Editing a nanobody against a phage gp6-like connector protein

An aspartate held between two nanobody arginines marks the mostly helical binding site on this target, a phage gp6-like head-tail connector protein from Eubacteriales. All structures and outcomes here are computed predictions, and none comes from an assay.

Target sequence: MRTIKELEDLLDWTNNEEYQDLMRRKRIYLSAPDIDTYTELQALALAIYSDAKFAFSCNDITLEELHSVQEHILSGLWRYHE

Starting nanobody: EVQLVESGGGLVQPGGSLRLSCTTSTSLFSLMVLGWYRQAPGKQRELVASIASSGRTRYADSMKGRFTISRDNARNTVFLEMNNLTTEDTAVYYCNALGIGRGGEILEYWGQGTQVTVSS

A model of the two together, with the target as the first chain:
Amino acid sequence: MRTIKELEDLLDWTNNEEYQDLMRRKRIYLSAPDIDTYTELQALALAIYSDAKFAFSCNDITLEELHSVQEHILSGLWRYHE
Amino acid sequence: EVQLVESGGGLVQPGGSLRLSCTTSTSLFSLMVLGWYRQAPGKQRELVASIASSGRTRYADSMKGRFTISRDNARNTVFLEMNNLTTEDTAVYYCNALGIGRGGEILEYWGQGTQVTVSS
Repeated sequence: MRTIKELEDLLDWTNNEEYQDLMRRKRIYLSAPDIDTYTELQALALAIYSDAKFAFSCNDITLEELHSVQEHILSGLWRYHE
Repeated sequence: EVQLVESGGGLVQPGGSLRLSCTTSTSLFSLMVLGWYRQAPGKQRELVASIASSGRTRYADSMKGRFTISRDNARNTVFLEMNNLTTEDTAVYYCNALGIGRGGEILEYWGQGTQVTVSS
């Protein structure tokens, strides 16, 4: 099972502006959540997730690795925050 | 409930073209990732193309610029334009949608499929 850093390299996410924007905006969001930013991040997270799902469909990553990436991308992104 | 309805399949000659459509009932369409998969007899279902809410597209290598995915958010419709078809493209084509549930989970929806047959 490859690490998240190894998977980022495999998927060329260090050079992916959408991924970098997702992770930067997610960090900001987690410190000060609001509904409008949440909606934008959901759409961006789904787009990035779909890239990983594409790699899984091509047998470039395992199902376990796809689930690891899914958690990495989506952790802390909830419609309802307290 | 989200329902995906495919249309546009049929019988076509090698070298021919078809346009598949998939319409959905959800008001959340514009936030979803849409895609097309296909499954030939005796083979596993495989991704053909996907299109994100931003309009960013992905294609399986085997399509090599012959297929174009697009979306019309105003009509809740995703399309697959297929050109220069060969007998190897014969399959049931499935519409696919990804969304996020209230708990942050990935939700995946499938259509019933539309048959494409390429035959001389």

Numbering runs sequentially along each chain, not by an antibody scheme. The aspartate is target D51, and its partners are binder R56 and R58. Each candidate edits the parent sequence, meaning the best binder so far.

1. In CDR3, I106 rests on target Y49, Q70 and L74, and E108 forms a salt bridge with target K53. Would I106Q with E108W change predicted binding? Result: Yes, it is far weaker. The candidate has no reliable pose, so its contacts are unknown. Giving up a nonpolar side chain and a charge pair together may be too much.

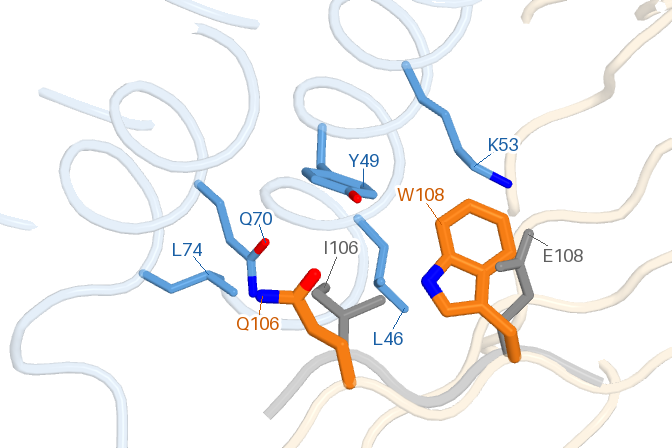
I106Q and E108W laid onto the parent's pose near target Y49, K53, Q70 and L74, with old side chains gray, new ones orange and target residues blue. Here and below, any dashes link polar atoms that lie close in one sampled model; the text goes by what most predictions agree on, which may be fewer bonds.

2. I100, also in CDR3, lies against target Q42 and L46, while I106 covers target Y49, Q70 and L74. Does I100Y with I106Y strengthen, weaken or preserve binding? Result: Weakens it, by this estimate. The model cannot place the binder with confidence. At least one ring may fit poorly, but the pair does not reveal which.

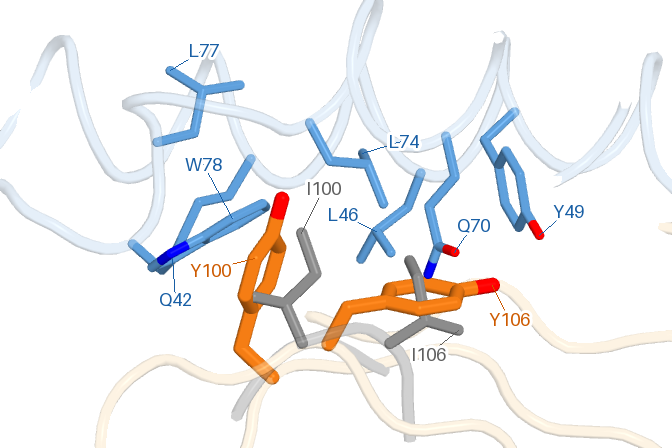
I100Y and I106Y near target Q42, L46, Y49, Q70 and L74.

3. S53 in CDR2 only grazes target A43. Does S53G raise, lower or preserve predicted affinity? Result: Preserves it, and the parent sequence stays. Glycine makes no lasting contact, which suggests that the serine contributes little.

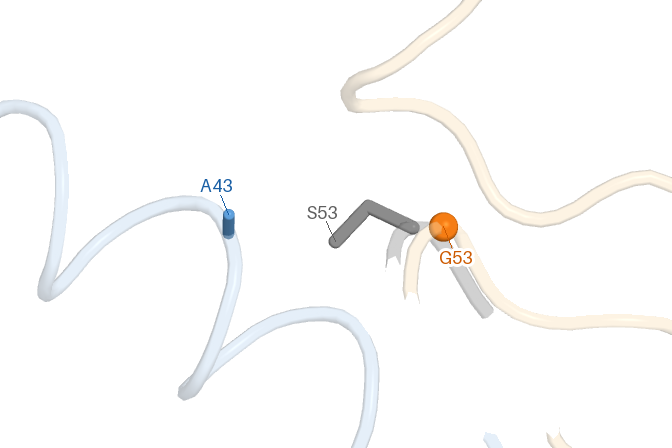
S53G beside target A43.

4. L98 in CDR3 leans on target Y49. Is the L98Y candidate a tighter or a looser binder? Result: Neither; predicted affinity is about level, and the edit is not kept. Tyrosine reaches target L46, Y49, S50 and K53, while binder L31 leaves target T39. The gain and loss may cancel.

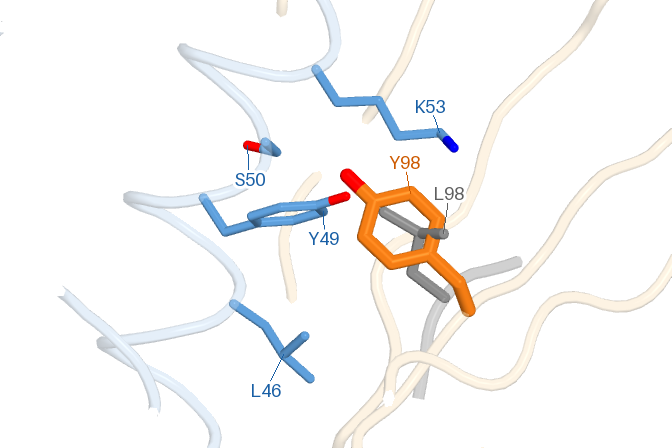
L98Y among target L46, Y49, S50 and K53.

5. In CDR3, I100 touches target Q42 and L46, R102 has no stable partner, and G103 brushes target W78. Would I100Y, R102G and G103R together alter binding? Result: Yes, it is predicted to be stronger, and this becomes the parent sequence. Y100 keeps both contacts and hydrogen-bonds to the target Q42 backbone. Binder I106 gains target L46, though binder L31 loses target T39. Neither G102 nor R103 holds the target steadily, so tyrosine's ring and hydroxyl are a plausible source of the gain, but no edit is isolated.

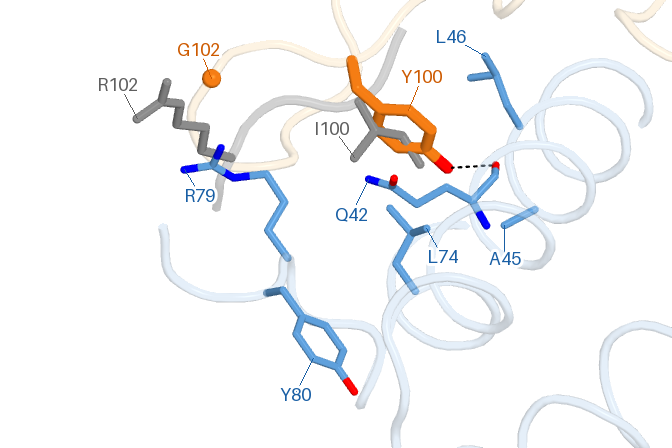
I100Y and R102G with target Q42, A45, L46 and L74.

6. R58 in CDR2 pairs with target D51 and lies on target F54, while Y100 engages target Q42 and L46. What is the best estimate for R58K with Y100P? Result: Predicted binding weakens. Lysine keeps the salt bridge and the F54 contact, but proline scarcely reaches Q42 or L46. The lost ring and hydrogen bond are the likelier cause, and a new salt bridge from binder R103 to target E82 does not compensate.

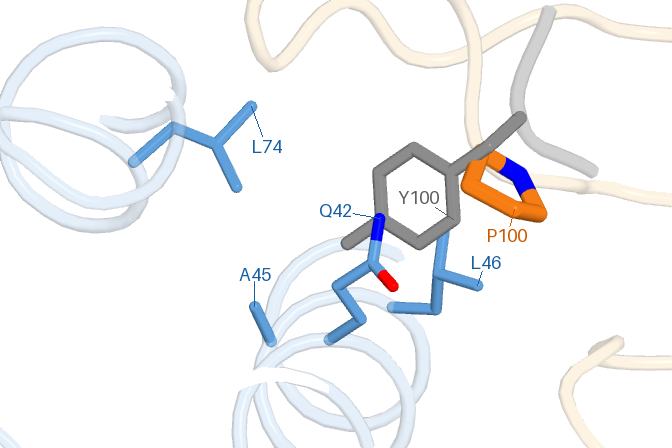
Y100P near target Q42, A45, L46 and L74.

7. A52 in CDR2 now makes only glancing contact with target A47. Does A52V raise, lower or preserve predicted affinity? Result: Raises it, and valine joins the parent sequence. V52 settles against A47. Its two extra methyl groups probably fill space left by the small target side chain.

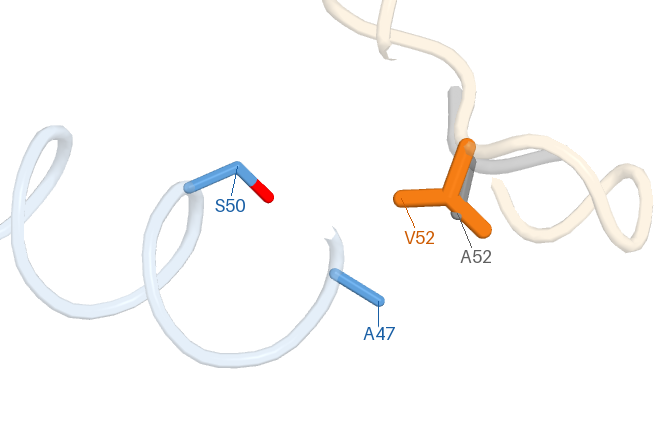
A52V beside target A47 and S50.

8. L98 now sits against target Y49, S50 and K53. Is the L98V candidate tighter or looser than the parent sequence? Result: Looser, in the prediction. Valine only skims target L46, Y49 and K53. Binder Y100 also loses its hydrogen bond to target Q42, and binder I106 leaves target L46. Valine seems too short to span this gap.

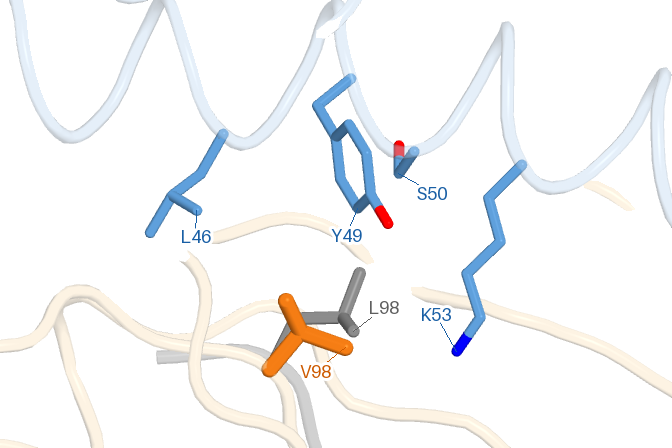
L98V among target L46, Y49, S50 and K53.

9. R58 contacts target D51 and F54, forming a salt bridge with the aspartate. Would R58W change how the binder is expected to bind? Result: Yes, it binds far more weakly in the model. Tryptophan still meets F54 but offers D51 no positive charge, and ring contact apparently cannot replace that pairing.

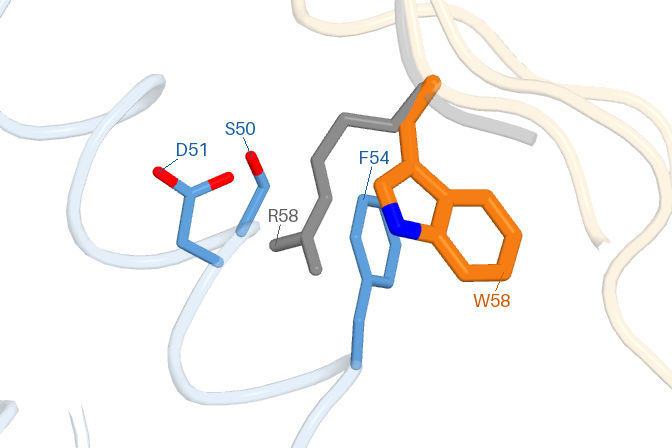
R58W with target S50, D51 and F54.

10. I106 nestles against target L46, Y49 and L74, and E108 pairs with target K53. Does I106M with E108W strengthen, weaken or preserve binding? Result: Weakens it greatly, by this estimate. Methionine keeps those neighbors and adds target Q70, while tryptophan lies on target Y49 and K53 without a salt bridge. Binder Y100 loses its hydrogen bond to target Q42. The missing charge pair is the main suspect, though methionine is not tested alone.

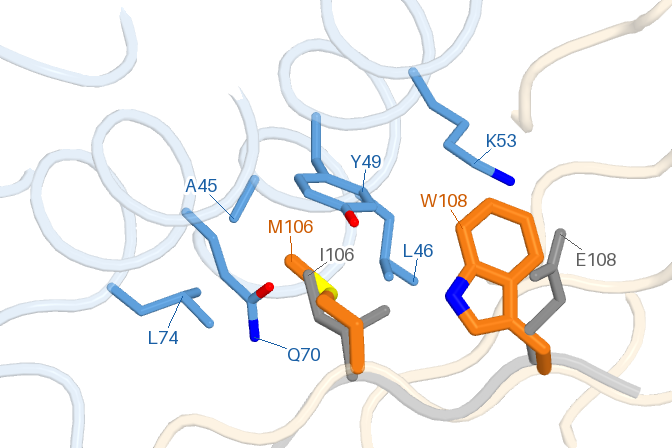
I106M and E108W near target L46, Y49, K53, Q70 and L74.

11. R56 in CDR2 bridges target E18 and D51, L98 contacts target Y49, S50 and K53, and G104 in CDR3 grazes target L74 and W78. Do R56F, L98F and G104A raise, lower or preserve predicted affinity? Result: They lower it sharply. F56 has no steady partner. F98 adds target L46, and A104 touches target L74 and hydrogen-bonds through its backbone to target Q70. Binder L47 gains target S57, while binder I106 loses L46. The two lost salt bridges probably outweigh the gains, though the edits cannot be separated.

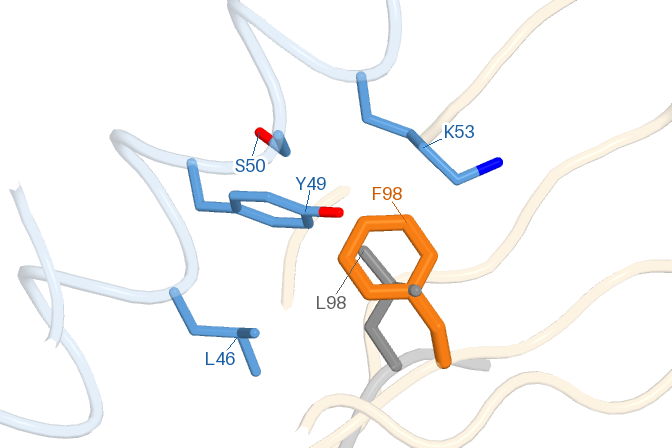
L98F among target L46, Y49, S50 and K53.

12. L98 fills the space by target Y49, S50 and K53. Is the L98W candidate tighter or looser? Result: Far looser, as modelled. Tryptophan touches all three plus target L46, but binder Y100 loses its Q42 hydrogen bond and binder I106 its L46 contact. Binder R56 stops resting on target E18 and hydrogen-bonds to the target A47 backbone. Since tyrosine was tolerated in an earlier parent, the larger double ring may be displacing its neighbors.

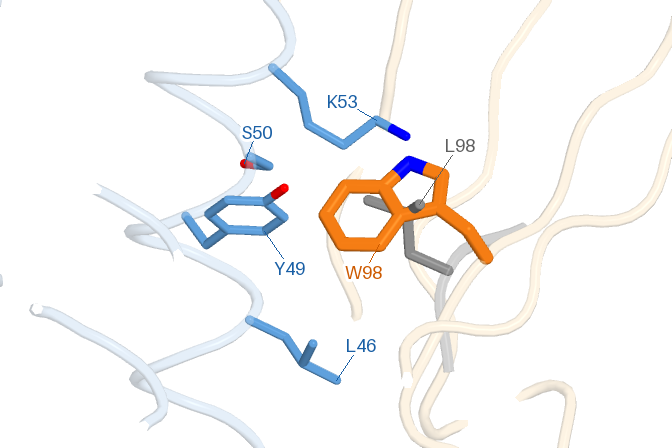
L98W among target L46, Y49, S50 and K53.

13. R58 supplies a charge to target D51 and a contact to target F54. Would R58F make a difference to predicted binding? Result: Yes, it is much weaker. Phenylalanine touches D51 without pairing with it and misses F54, and binder Y100 loses its hydrogen bond to target Q42. As with tryptophan, the absent positive charge is the likely cause.

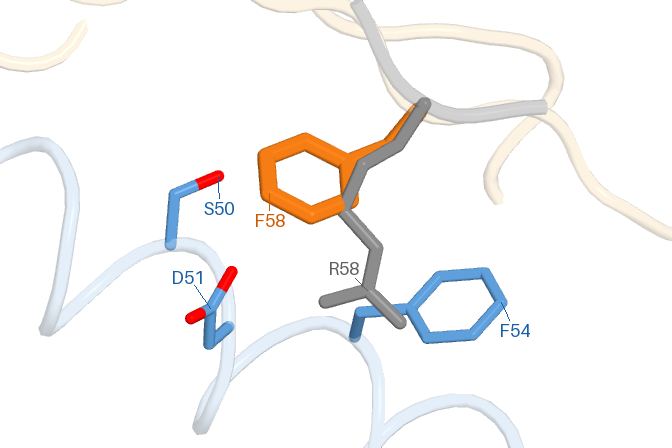
R58F with target S50, D51 and F54.

14. V33 in CDR1 sits on target L46 and S50. Does V33F strengthen, weaken or preserve binding? Result: Weakens it severely, by this estimate. No dependable pose emerges, so contacts cannot explain the drop. There may be no room for a ring so close to the helix.

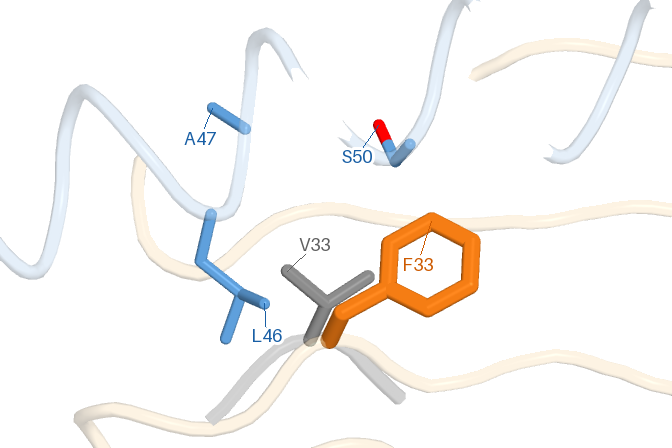
V33F near target L46, A47 and S50.

15. E108 forms its salt bridge with target K53. Does E108Y raise, lower or preserve predicted affinity? Result: Lowers it. Tyrosine lies against target Y49 and K53 and hydrogen-bonds to Y49. These neutral contacts seem worth less than the charge pair, in keeping with both candidates carrying E108W.

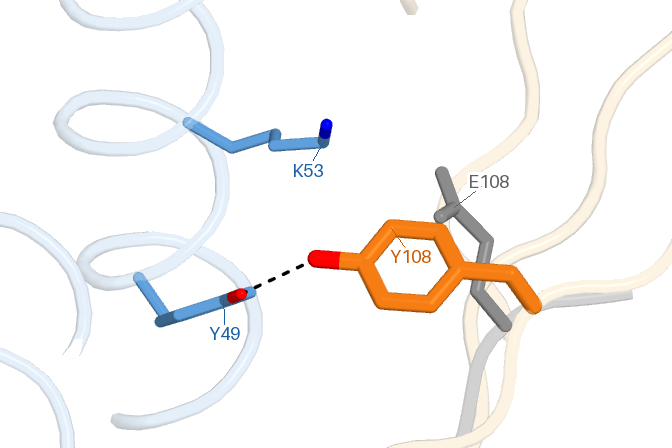
E108Y beside target Y49 and K53.

16. R58 engages target D51 and F54, while E105 in CDR3 has no regular partner. Is the candidate with R58K and E105R tighter or looser? Result: Tighter by prediction, so both edits enter the parent sequence. K58 keeps the salt bridge and the F54 contact, and R105 just brushes target Q70. Binder Y100 trades its Q42 hydrogen bond for contact and a hydrogen bond with target E82. Binder L47 gains target S57, and binder I106 loses target L46. Reversing the charge at 105 may suit this acidic target, but neither edit can be credited alone.

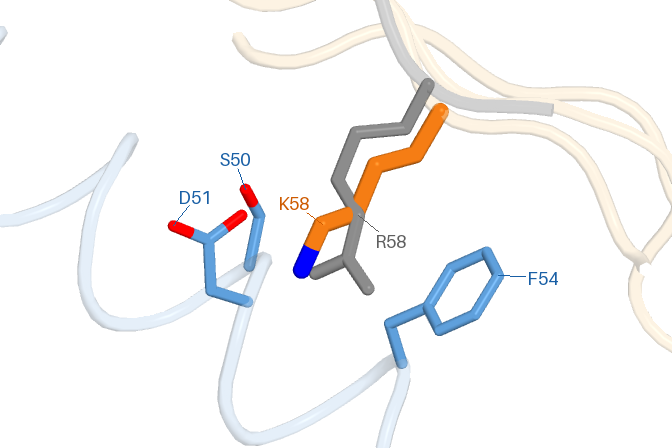
R58K with target S50, D51 and F54.

17. Binder S53 grazes target A43, and L98 contacts target Y49, S50 and K53. R103 now lies on target W78 and hydrogen-bonds through its backbone to target E82. Would S53Y, L98Y and R103F change predicted binding? Result: Yes, it is weaker. Y53 covers target A43 and A47, Y98 keeps leucine's partners, and F103 retains W78 but loses the E82 bond. Binder R56 swaps its close contact with target E18 for a hydrogen bond to the target A47 backbone. L98Y alone was neutral earlier, which casts suspicion on the other two edits without settling it.

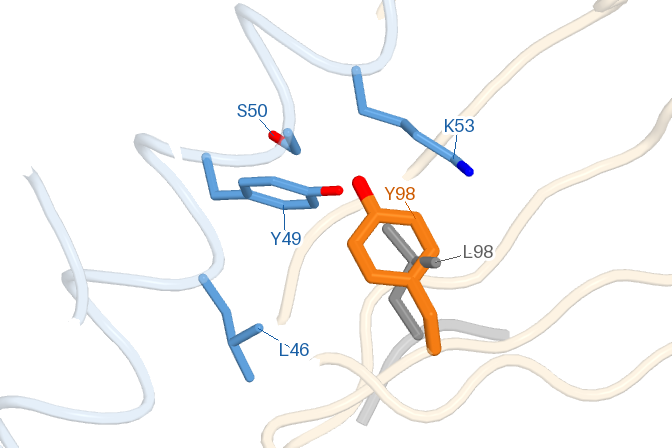
L98Y among target L46, Y49, S50 and K53.

18. L98 meets target Y49, S50 and K53, and the G104 backbone hydrogen-bonds to target Q70. What is the best estimate for L98P with G104K? Result: Predicted binding weakens greatly. Proline keeps only Y49, and lysine lies on target W78 with the Q70 bond gone. Binder Y100 shifts from target E82 to W78 and the Q42 backbone, binder R103 leaves W78, and binder N96 hydrogen-bonds to target K53. Adding a proline and removing a glycine may each reshape CDR3.

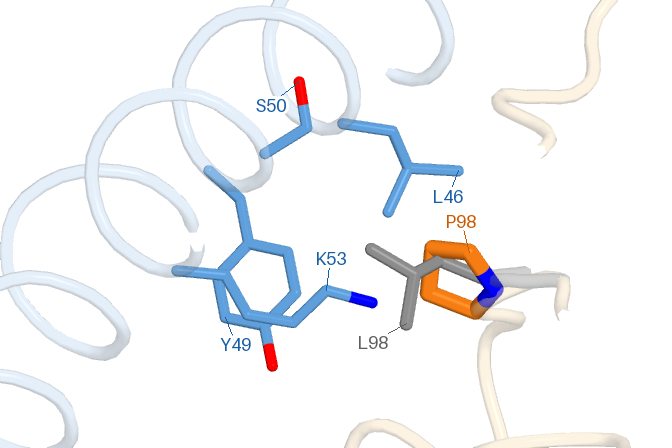
L98P among target L46, Y49, S50 and K53.

The best design overall is candidate 16, which carries A52V, R58K, I100Y, R102G, G103R and E105R. It is predicted to bind far better than the start, with a confidently modelled interface.

Final nanobody: EVQLVESGGGLVQPGGSLRLSCTTSTSLFSLMVLGWYRQAPGKQRELVASIVSSGRTKYADSMKGRFTISRDNARNTVFLEMNNLTTEDTAVYYCNALGYGGRGRILEYWGQGTQVTVSS

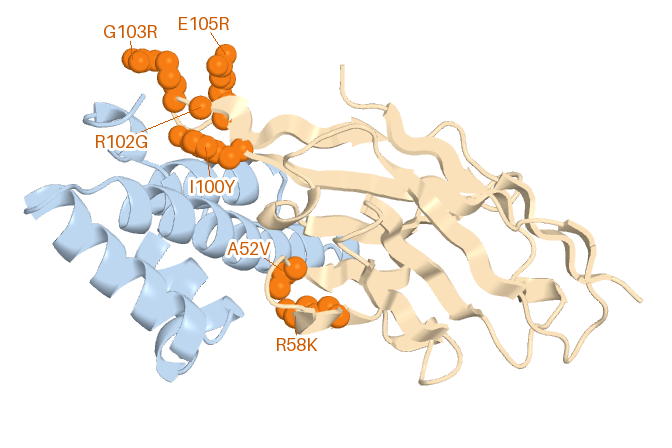
The final complex, with the target pale blue, the binder pale orange and side chains that differ from the start as orange spheres.

The predictions favor a binder that matches this target's charges. Target D51 wants a positive side chain at binder 58, either lysine or arginine, and binder R56 serves both D51 and target E18. Target K53 is best met by binder E108, with a further hydrogen bond from binder Y37. Every candidate with an aromatic ring at 56, 58 or 108 has weaker predicted binding.

Between these charges, the predictions favor moderately sized nonpolar side chains: binder V33 on target L46 and S50, V52 on target A47, L47 on target F54 and S57, L98 on target Y49, S50 and K53, and I106 on target Y49, Q70 and L74. Binder Y100 spans target Q42, L46, L74 and E82, while binder R103 and G104 hold target W78, E82 and Q70, though the value of each of these three is not isolated.

The models argue against phenylalanine at binder 33, against valine or tryptophan at 98 and, less certainly, against proline at 98 or 100. Extra contacts bring no predicted benefit here when they cost a salt bridge.